# Design review: a minibinder for a Streptomyces DUF4352 protein

The target is a DUF4352 domain-containing protein from Streptomyces.

Target sequence: MTRELEGGGKAVHTLRSVIDPAEMKPGELGPLLEGGSWAALELSFENVGEKDIEERPLHRAAVGPREGEKPLGTTATDFEPVQGPALPQVVRLKPGESVEGFLVMEVGRPGPVFGTVTYSPGRSGDIVWQVD

Starting binder, 75 residues: PPPPSAEVEVEVIPDGDKRRYRINIHLTLGGKRFLHKLEITAPASEDEDAVVARARAIGEAVGELIIEEFRRRHQ

The two are predicted to dock like this:
């Protein structure tokens, strides 16, 4: 999904996979809330514009119900799932560059508790993916 | 290990005749970092400083509840 960023940059954002529940590499804490589990979102970012871009994925991603209300809050962390590395805390890409990695979110209910992933790349245009 | 802490940051995002107030709660729990996010919306005509103060108070209260739950579970 292509979005114009606040600074005039252009990026393609791709949700490559969702792992729910996700297992973390050794040494990481379990979920903060009782009954919670970790989910891992595999995201990729590609700078398709003419300007350098900068994004902070932990601040901009959310999970929510299917076709439902926006979530009131989500907990994100820089933990790494066993499948691969976390995204950098700050994604900086020159034109033509790309990056892939995982973003870990706490989901607060048993089983598959969300049906959407939302990414807000700036002050404009949320991206919403349906997750089945 | 460092003691549990919560630091609250409020972002103000214009949205037409409303403002979105994103409450970012930066937590340190068990030496690990977490970001808990909340959002409230208010009319753009409301005093921004007053809504920010309200948003901050909410974030501080939620942060305290999360720390209390963490301590309870890790006694």
């Amino acid at each position: 999904m292509t979005r114009e960023l606040e600074g005039g940059g252009k990026a393609v954002h791709t949700l490559r996979s969702v792992i729910d529940p996700a297992e973390m590499k050794p040494g990481e804490l379990g979920p903060l809330l009782e009954g919670g589990s970790w989910a891992a979102l595999e995201l990729s970012f590609e700078n398709v514009g003419e300007k350098d871009i900068e994004e902070r994925p932990l601040h901009r991603a959310a999970v929510g119900p299917r076709e439902g209300e926006k979530p009131l809050g989500t907990t994100a962390t820089d933990f790494e799932p066993v499948q691969g590395p976390a995204l950098p805390q700050v994604v900086r890409l020159k034109p033509g560059e790309s990056v892939e990695g995982f973003l870990v979110m706490e989901v607060g209910r048993p089983g598959p508790v969300f049906g959407t992933v939302t990414y807000s790349p700036g002050r404009s245009g949320d991206i919403v993916w349906q997750v089945d | 290990p460092p003691p549990p802490s919560a630091e609250v940051e409020v972002e103000v995002i214009p949205d037409g005749d409303k403002r979105r107030y994103r409450i970012n709660i930066h937590l340190t729990l068990g030496g690990k970092r977490f970001l808990h996010k909340l959002e409230i919306t208010a009319p753009a005509s409301e005093d921004e400083d007053a809504v920010v103060a309200r948003a901050r108070a909410i974030g501080e209260a939620v942060g305290e509840l999360i720390i209390e739950e963490f301590r309870r579970r890790h006694q």

The site centers on the target strand T74 to T77, which pairs with the binder's third strand. It also takes in the target's loop from G27 to E34, rich in leucine and glutamate, and a helical stretch carrying L58, H59 and R60.

All structures and binding effects here come from computation rather than measurement. Substitutions are in the binder, and each mutant is compared with its parent, the best design up to that point.

## 1. Position 29

With L to W at position 29, on the second strand, computed binding goes down. The leucine rests against target L32, whereas tryptophan only grazes target L29, and binder F34 loses its contact with target T77. The large ring probably fits this space poorly.

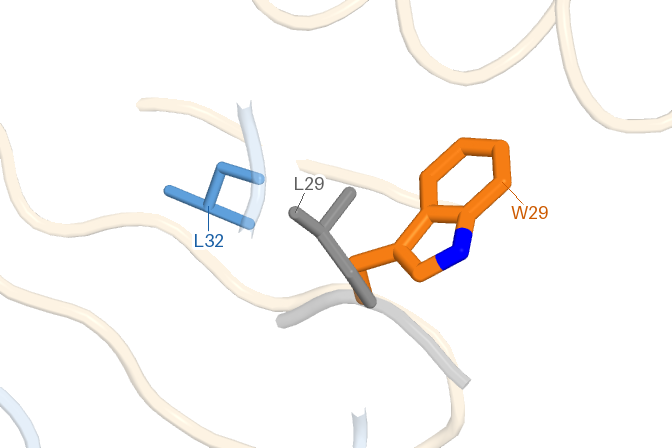
L to W at position 29 beside target L32, with the old side chain gray, the new one orange and the target blue. In every panel, a dashed line is a polar contact in that particular model; the description keeps to bonds found in a majority of the models.

## 2. Position 73

Changing R to Y at position 73, in the helix, leaves predicted affinity about the same. Arginine hydrogen-bonds to the backbone of target P31 and L32, while tyrosine lies against L32, L33 and E34. Binder H74 picks up a bond to target P31, so gains may offset losses.

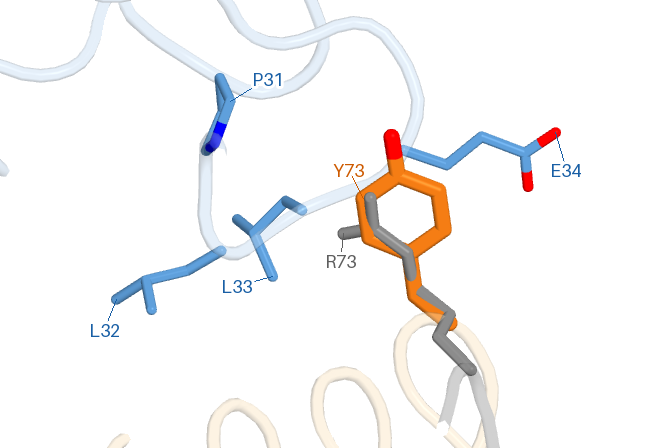
R to Y at position 73, with target P31, L32, L33 and E34.

## 3. Positions 29 and 37

Together, L to I at position 29 and K to N at position 37 are computed to be neutral. Isoleucine preserves the contact with target L32. On the third strand, asparagine gives up lysine's hydrogen bonds to the target backbone at L58 and A61 and its packing against H59, but still pairs with T74.

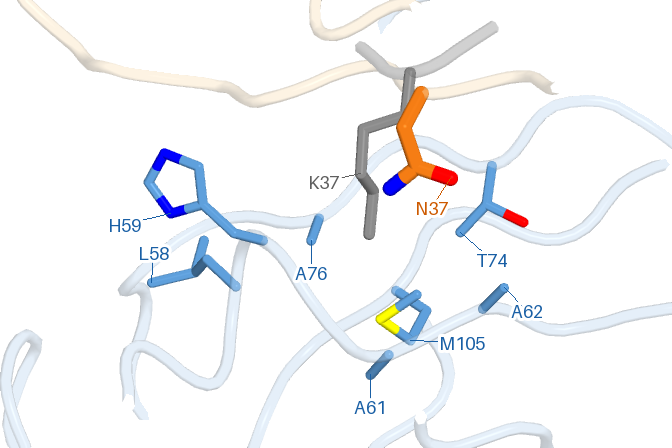
K to N at position 37, near target L58, H59, A61 and T74.

## 4. Position 37

Computed binding holds steady with K to T at position 37. Threonine retains only the backbone hydrogen bond with target T74. Lysine's additional contacts seem to bring little net benefit, perhaps because ordering a long, charged side chain has a cost.

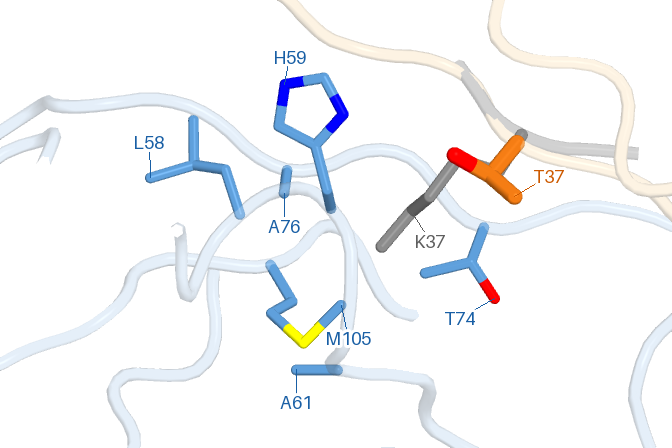
K to T at position 37, near target L58, H59, A61 and T74.

## 5. Position 35

The substitution of L to A at position 35, on the third strand, is expected to reduce affinity. Alanine still touches target L58 and H59 and keeps the backbone bond with A76, while nearby polar contacts shift. A methyl group probably fills this patch less completely than leucine does.

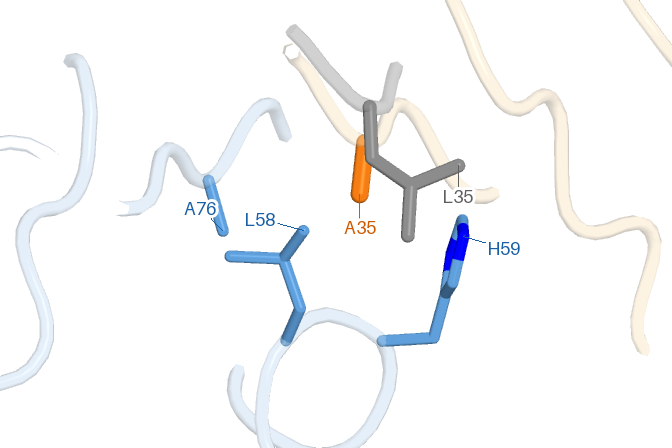
L to A at position 35, with target L58, H59 and A76.

## 6. Position 37

On its own, K to N at position 37 makes little difference to predicted affinity. Contacts with target L58, H59 and A61 disappear, and the backbone bond with T74 survives. As with threonine, strand pairing appears to be enough here.

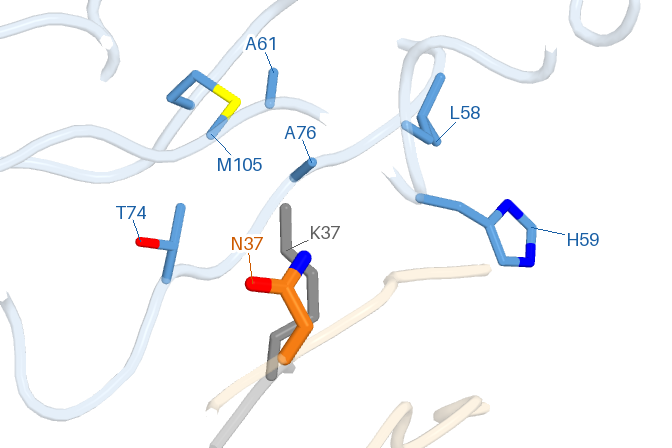
K to N at position 37, with target L58, H59, A61 and T74.

## 7. Position 37

Predicted affinity is lower with K to Y at position 37. Tyrosine keeps the backbone bond with target T74 and trades lysine's other contacts for packing against target A62. Since smaller residues shed those contacts without penalty, the ring's bulk is the likelier cause.

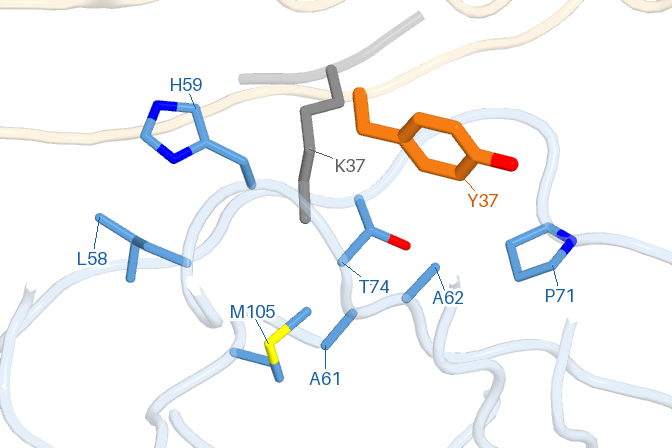
K to Y at position 37, near target H59, A61, A62 and T74.

## 8. Positions 35 and 37

Combining L to F at position 35 with K to N at position 37 leaves computed binding essentially unchanged. Phenylalanine keeps leucine's contacts and adds packing against target A76, while asparagine now hydrogen-bonds to target H59 and the L58 backbone. The added contacts bring no evident advantage, and the starting design remains the parent.

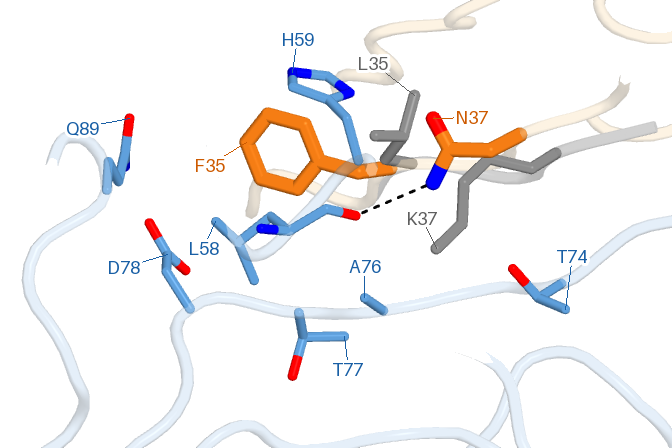
L to F at position 35 and K to N at position 37, with target L58, H59, T74 and A76.

## 9. Position 69

In the helix, E to Y at position 69 is expected to enhance affinity. The glutamate sits near target E34, another negative charge. Tyrosine instead packs against target L33 and hydrogen-bonds to the E34 backbone, plausibly replacing repulsion with attraction. This mutant becomes the parent.

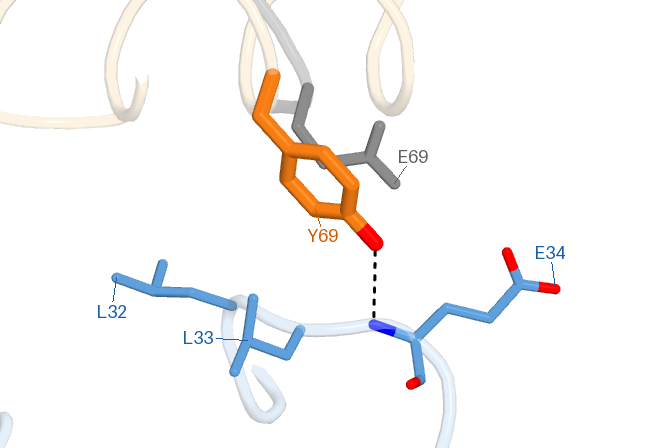
E to Y at position 69, with target L32, L33 and E34.

## 10. Position 38

No clear change in binding is predicted for L to I at position 38, on the third strand. Leucine only brushes target L72 and G73, and isoleucine just L72. Binder H36 also loses its packing against target T74, at no apparent cost.

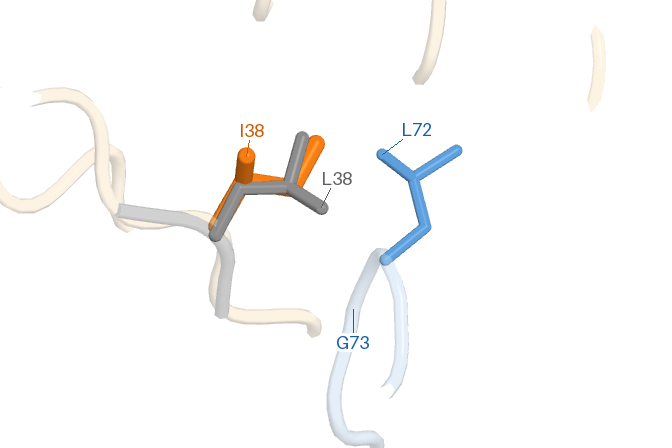
L to I at position 38, with target L72 and G73.

## 11. Position 33

The change of R to N at position 33 is computed to be neutral. Both residues hydrogen-bond to target T77 through the backbone of the binder's third strand, which probably explains why the side chain matters little.

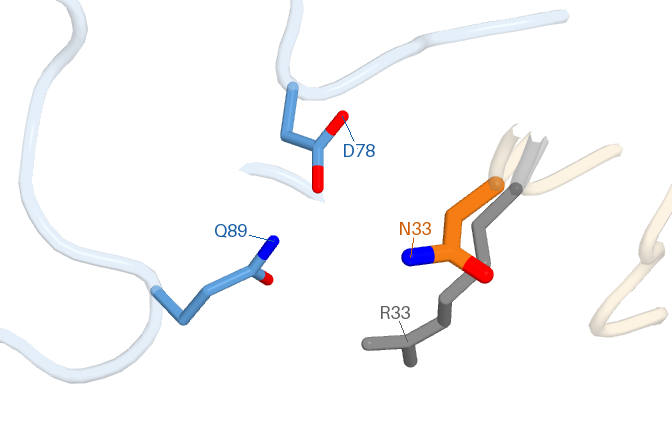
R to N at position 33, with target D78 and Q89.

## 12. Position 22

Computed binding goes up with R to F at position 22, on the second strand. Arginine hydrogen-bonds to target S120 but holds its positive charge close to target R60. Phenylalanine lies against S120 and is uncharged, so relief from repulsion may outweigh the lost bond. The substitution is carried forward alongside Y69.

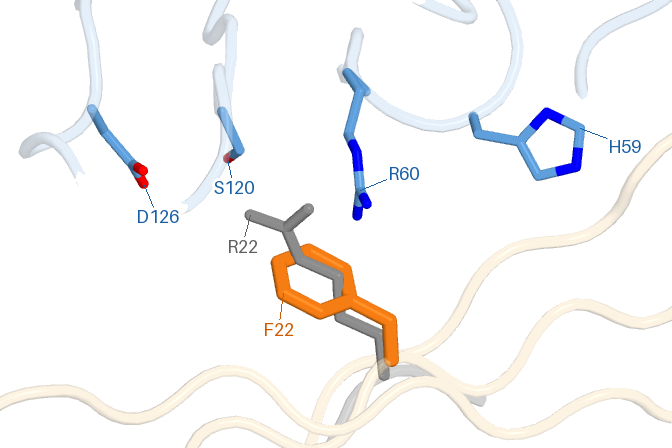
R to F at position 22, with target H59, R60, S120 and D126.

## 13. Positions 22 and 69

Pairing F to V at position 22 with Y to F at position 69 is expected to hurt binding. Neither new residue keeps a lasting hold on the target, so their predecessors' contacts with S120, L33 and E34 are gone. This mutant alone cannot apportion the loss between them.

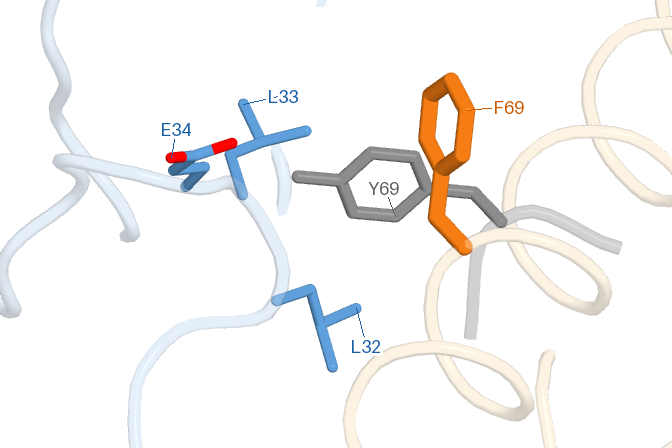
Y to F at position 69 in the double mutant, with target L32, L33 and E34.

## 14. Position 69

By itself, Y to F at position 69 is computed to be unfavorable. Removing the hydroxyl eliminates the hydrogen bond to the backbone of target E34, and the packing against L33 goes too. Binder R73 also loses touch with target E34. The hydroxyl appears to anchor the ring against this loop.

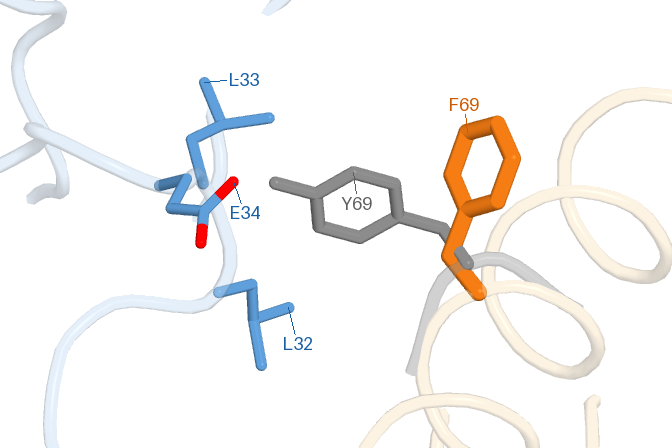
Y to F at position 69 alone, with target L32, L33 and E34.

## 15. Positions 11 and 33

With E to I at position 11 and R to S at position 33, predicted affinity is lower. Isoleucine forfeits the first strand's salt bridge to target R60, while serine preserves the backbone bond to target T77. The lost charge pair is the likelier cause, though neither substitution is tested alone.

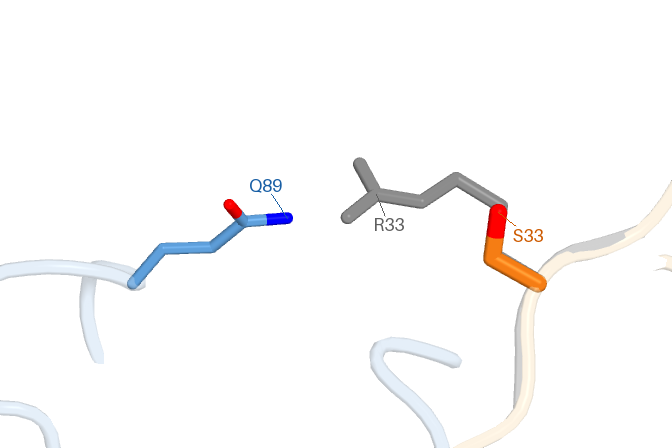
R to S at position 33, with target Q89.

## 16. Position 14

Computed binding goes down sharply with P to Y at position 14, on the first strand. Proline hardly reaches target R123, and tyrosine makes no stable contact. Binder K37 and R73 lose packing against target T74 and E34, respectively, but the contacts do not explain so large a drop. Proline may help set the binder's own shape.

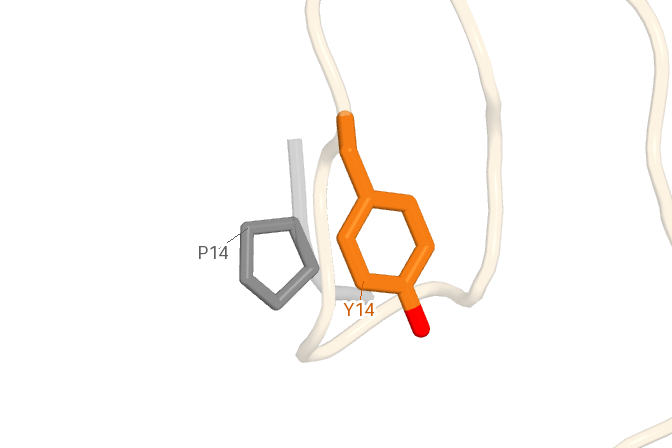
P to Y at position 14, with the old binder laid onto the new pose and no target residue near enough to draw.

## 17. Position 37

Predicted affinity stays level with K to V at position 37. Valine, which generally suits a strand, keeps the backbone bond with target T74 and drops lysine's side-chain contacts. These again look dispensable, and the parent is retained.

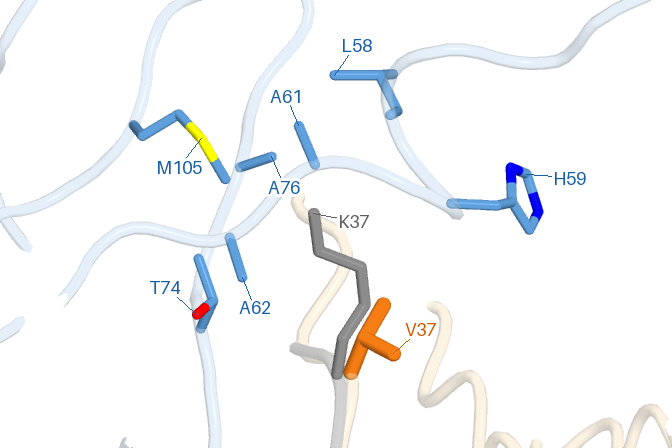
K to V at position 37, near target L58, H59, A61 and T74.

## 18. Positions 35 and 37

The combination of L to V at position 35 and K to L at position 37 is expected to help binding. Valine maintains the contacts with target L58, H59 and A76, while leucine pairs with target T74 and packs against R60. Binder N24 and H26 gain contacts with target H59, and binder I13 with target E6, suggesting that the sheet seats more closely. Neither substitution can be credited alone, and both pass into the new parent.

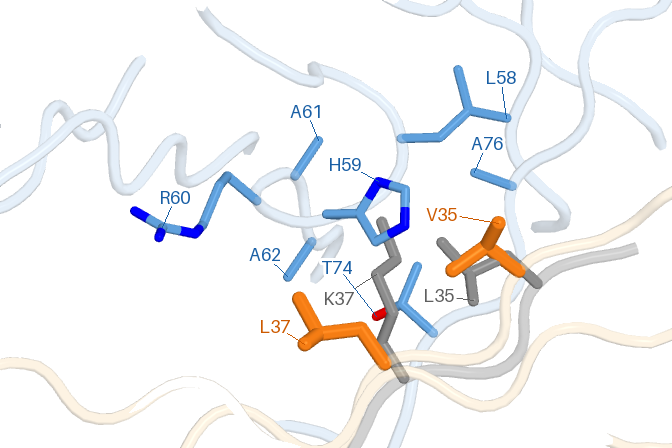
L to V at position 35 and K to L at position 37, with target L58, H59, R60, T74 and A76.

## 19. Position 32

On the third strand, K to Q at position 32 leaves computed binding about where it is. Glutamine replaces the salt bridge to target E28 with a hydrogen bond and packing, adds a bond to the target's L29 backbone and keeps the other contacts. The exchange seems even, and lysine stays.

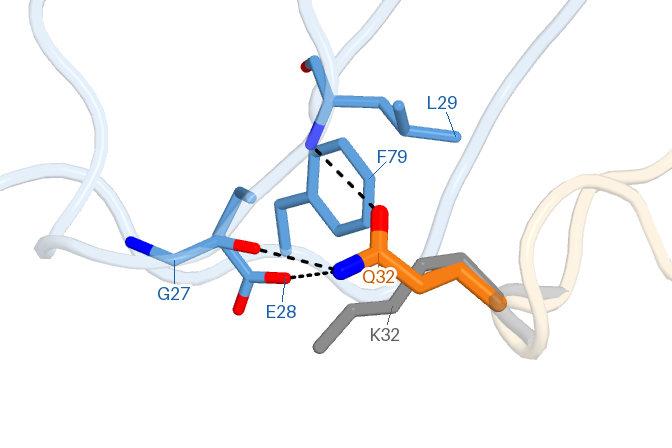
K to Q at position 32, with target G27, E28, L29 and F79.

## The resulting design and what the target favors

The best design is mutant 18, whose predicted binding is far better than the starting design's and whose interface is modelled with confidence. It carries R to F at position 22, L to V at position 35, K to L at position 37 and E to Y at position 69.

Final sequence: PPPPSAEVEVEVIPDGDKRRYFINIHLTLGGKRFVHLLEITAPASEDEDAVVARARAIGEAVGELIIEYFRRRHQ

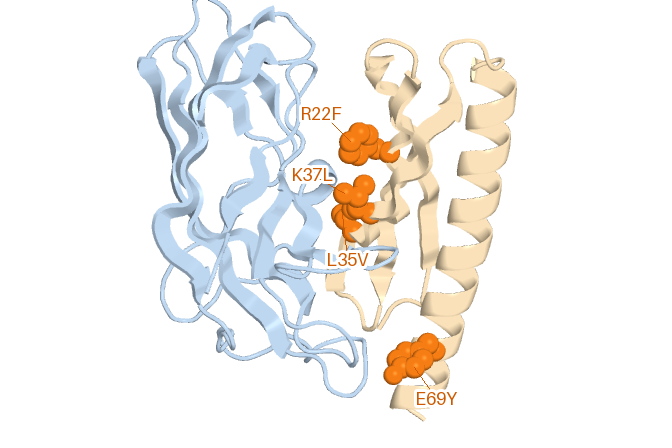
The final complex, with the target pale blue, the binder pale orange and side chains that differ from the start as orange spheres.

The predictions favor a binder strand whose backbone at positions 33, 35 and 37 bonds to target T77, A76 and T74. Binder F34, never varied, nestles among target L29, L32, W38 and F79. Position 35 does best with a hydrophobic side chain larger than alanine, and position 37 accepts several nonaromatic residues, with V35 and L37 the best pair tried.

At the target's leucine-rich loop, the predictions favor an aliphatic residue at binder position 29 and tyrosine, hydroxyl included, at 69. Near target R60 they favor uncharged phenylalanine at 22 and probably an acid at 11. Positions 32, 33, 38 and 73 tolerate the single substitutions tried. The predictions argue against like charges facing target E34 or R60, tryptophan at 29, tyrosine at 37 and, most strongly, tyrosine in place of binder P14.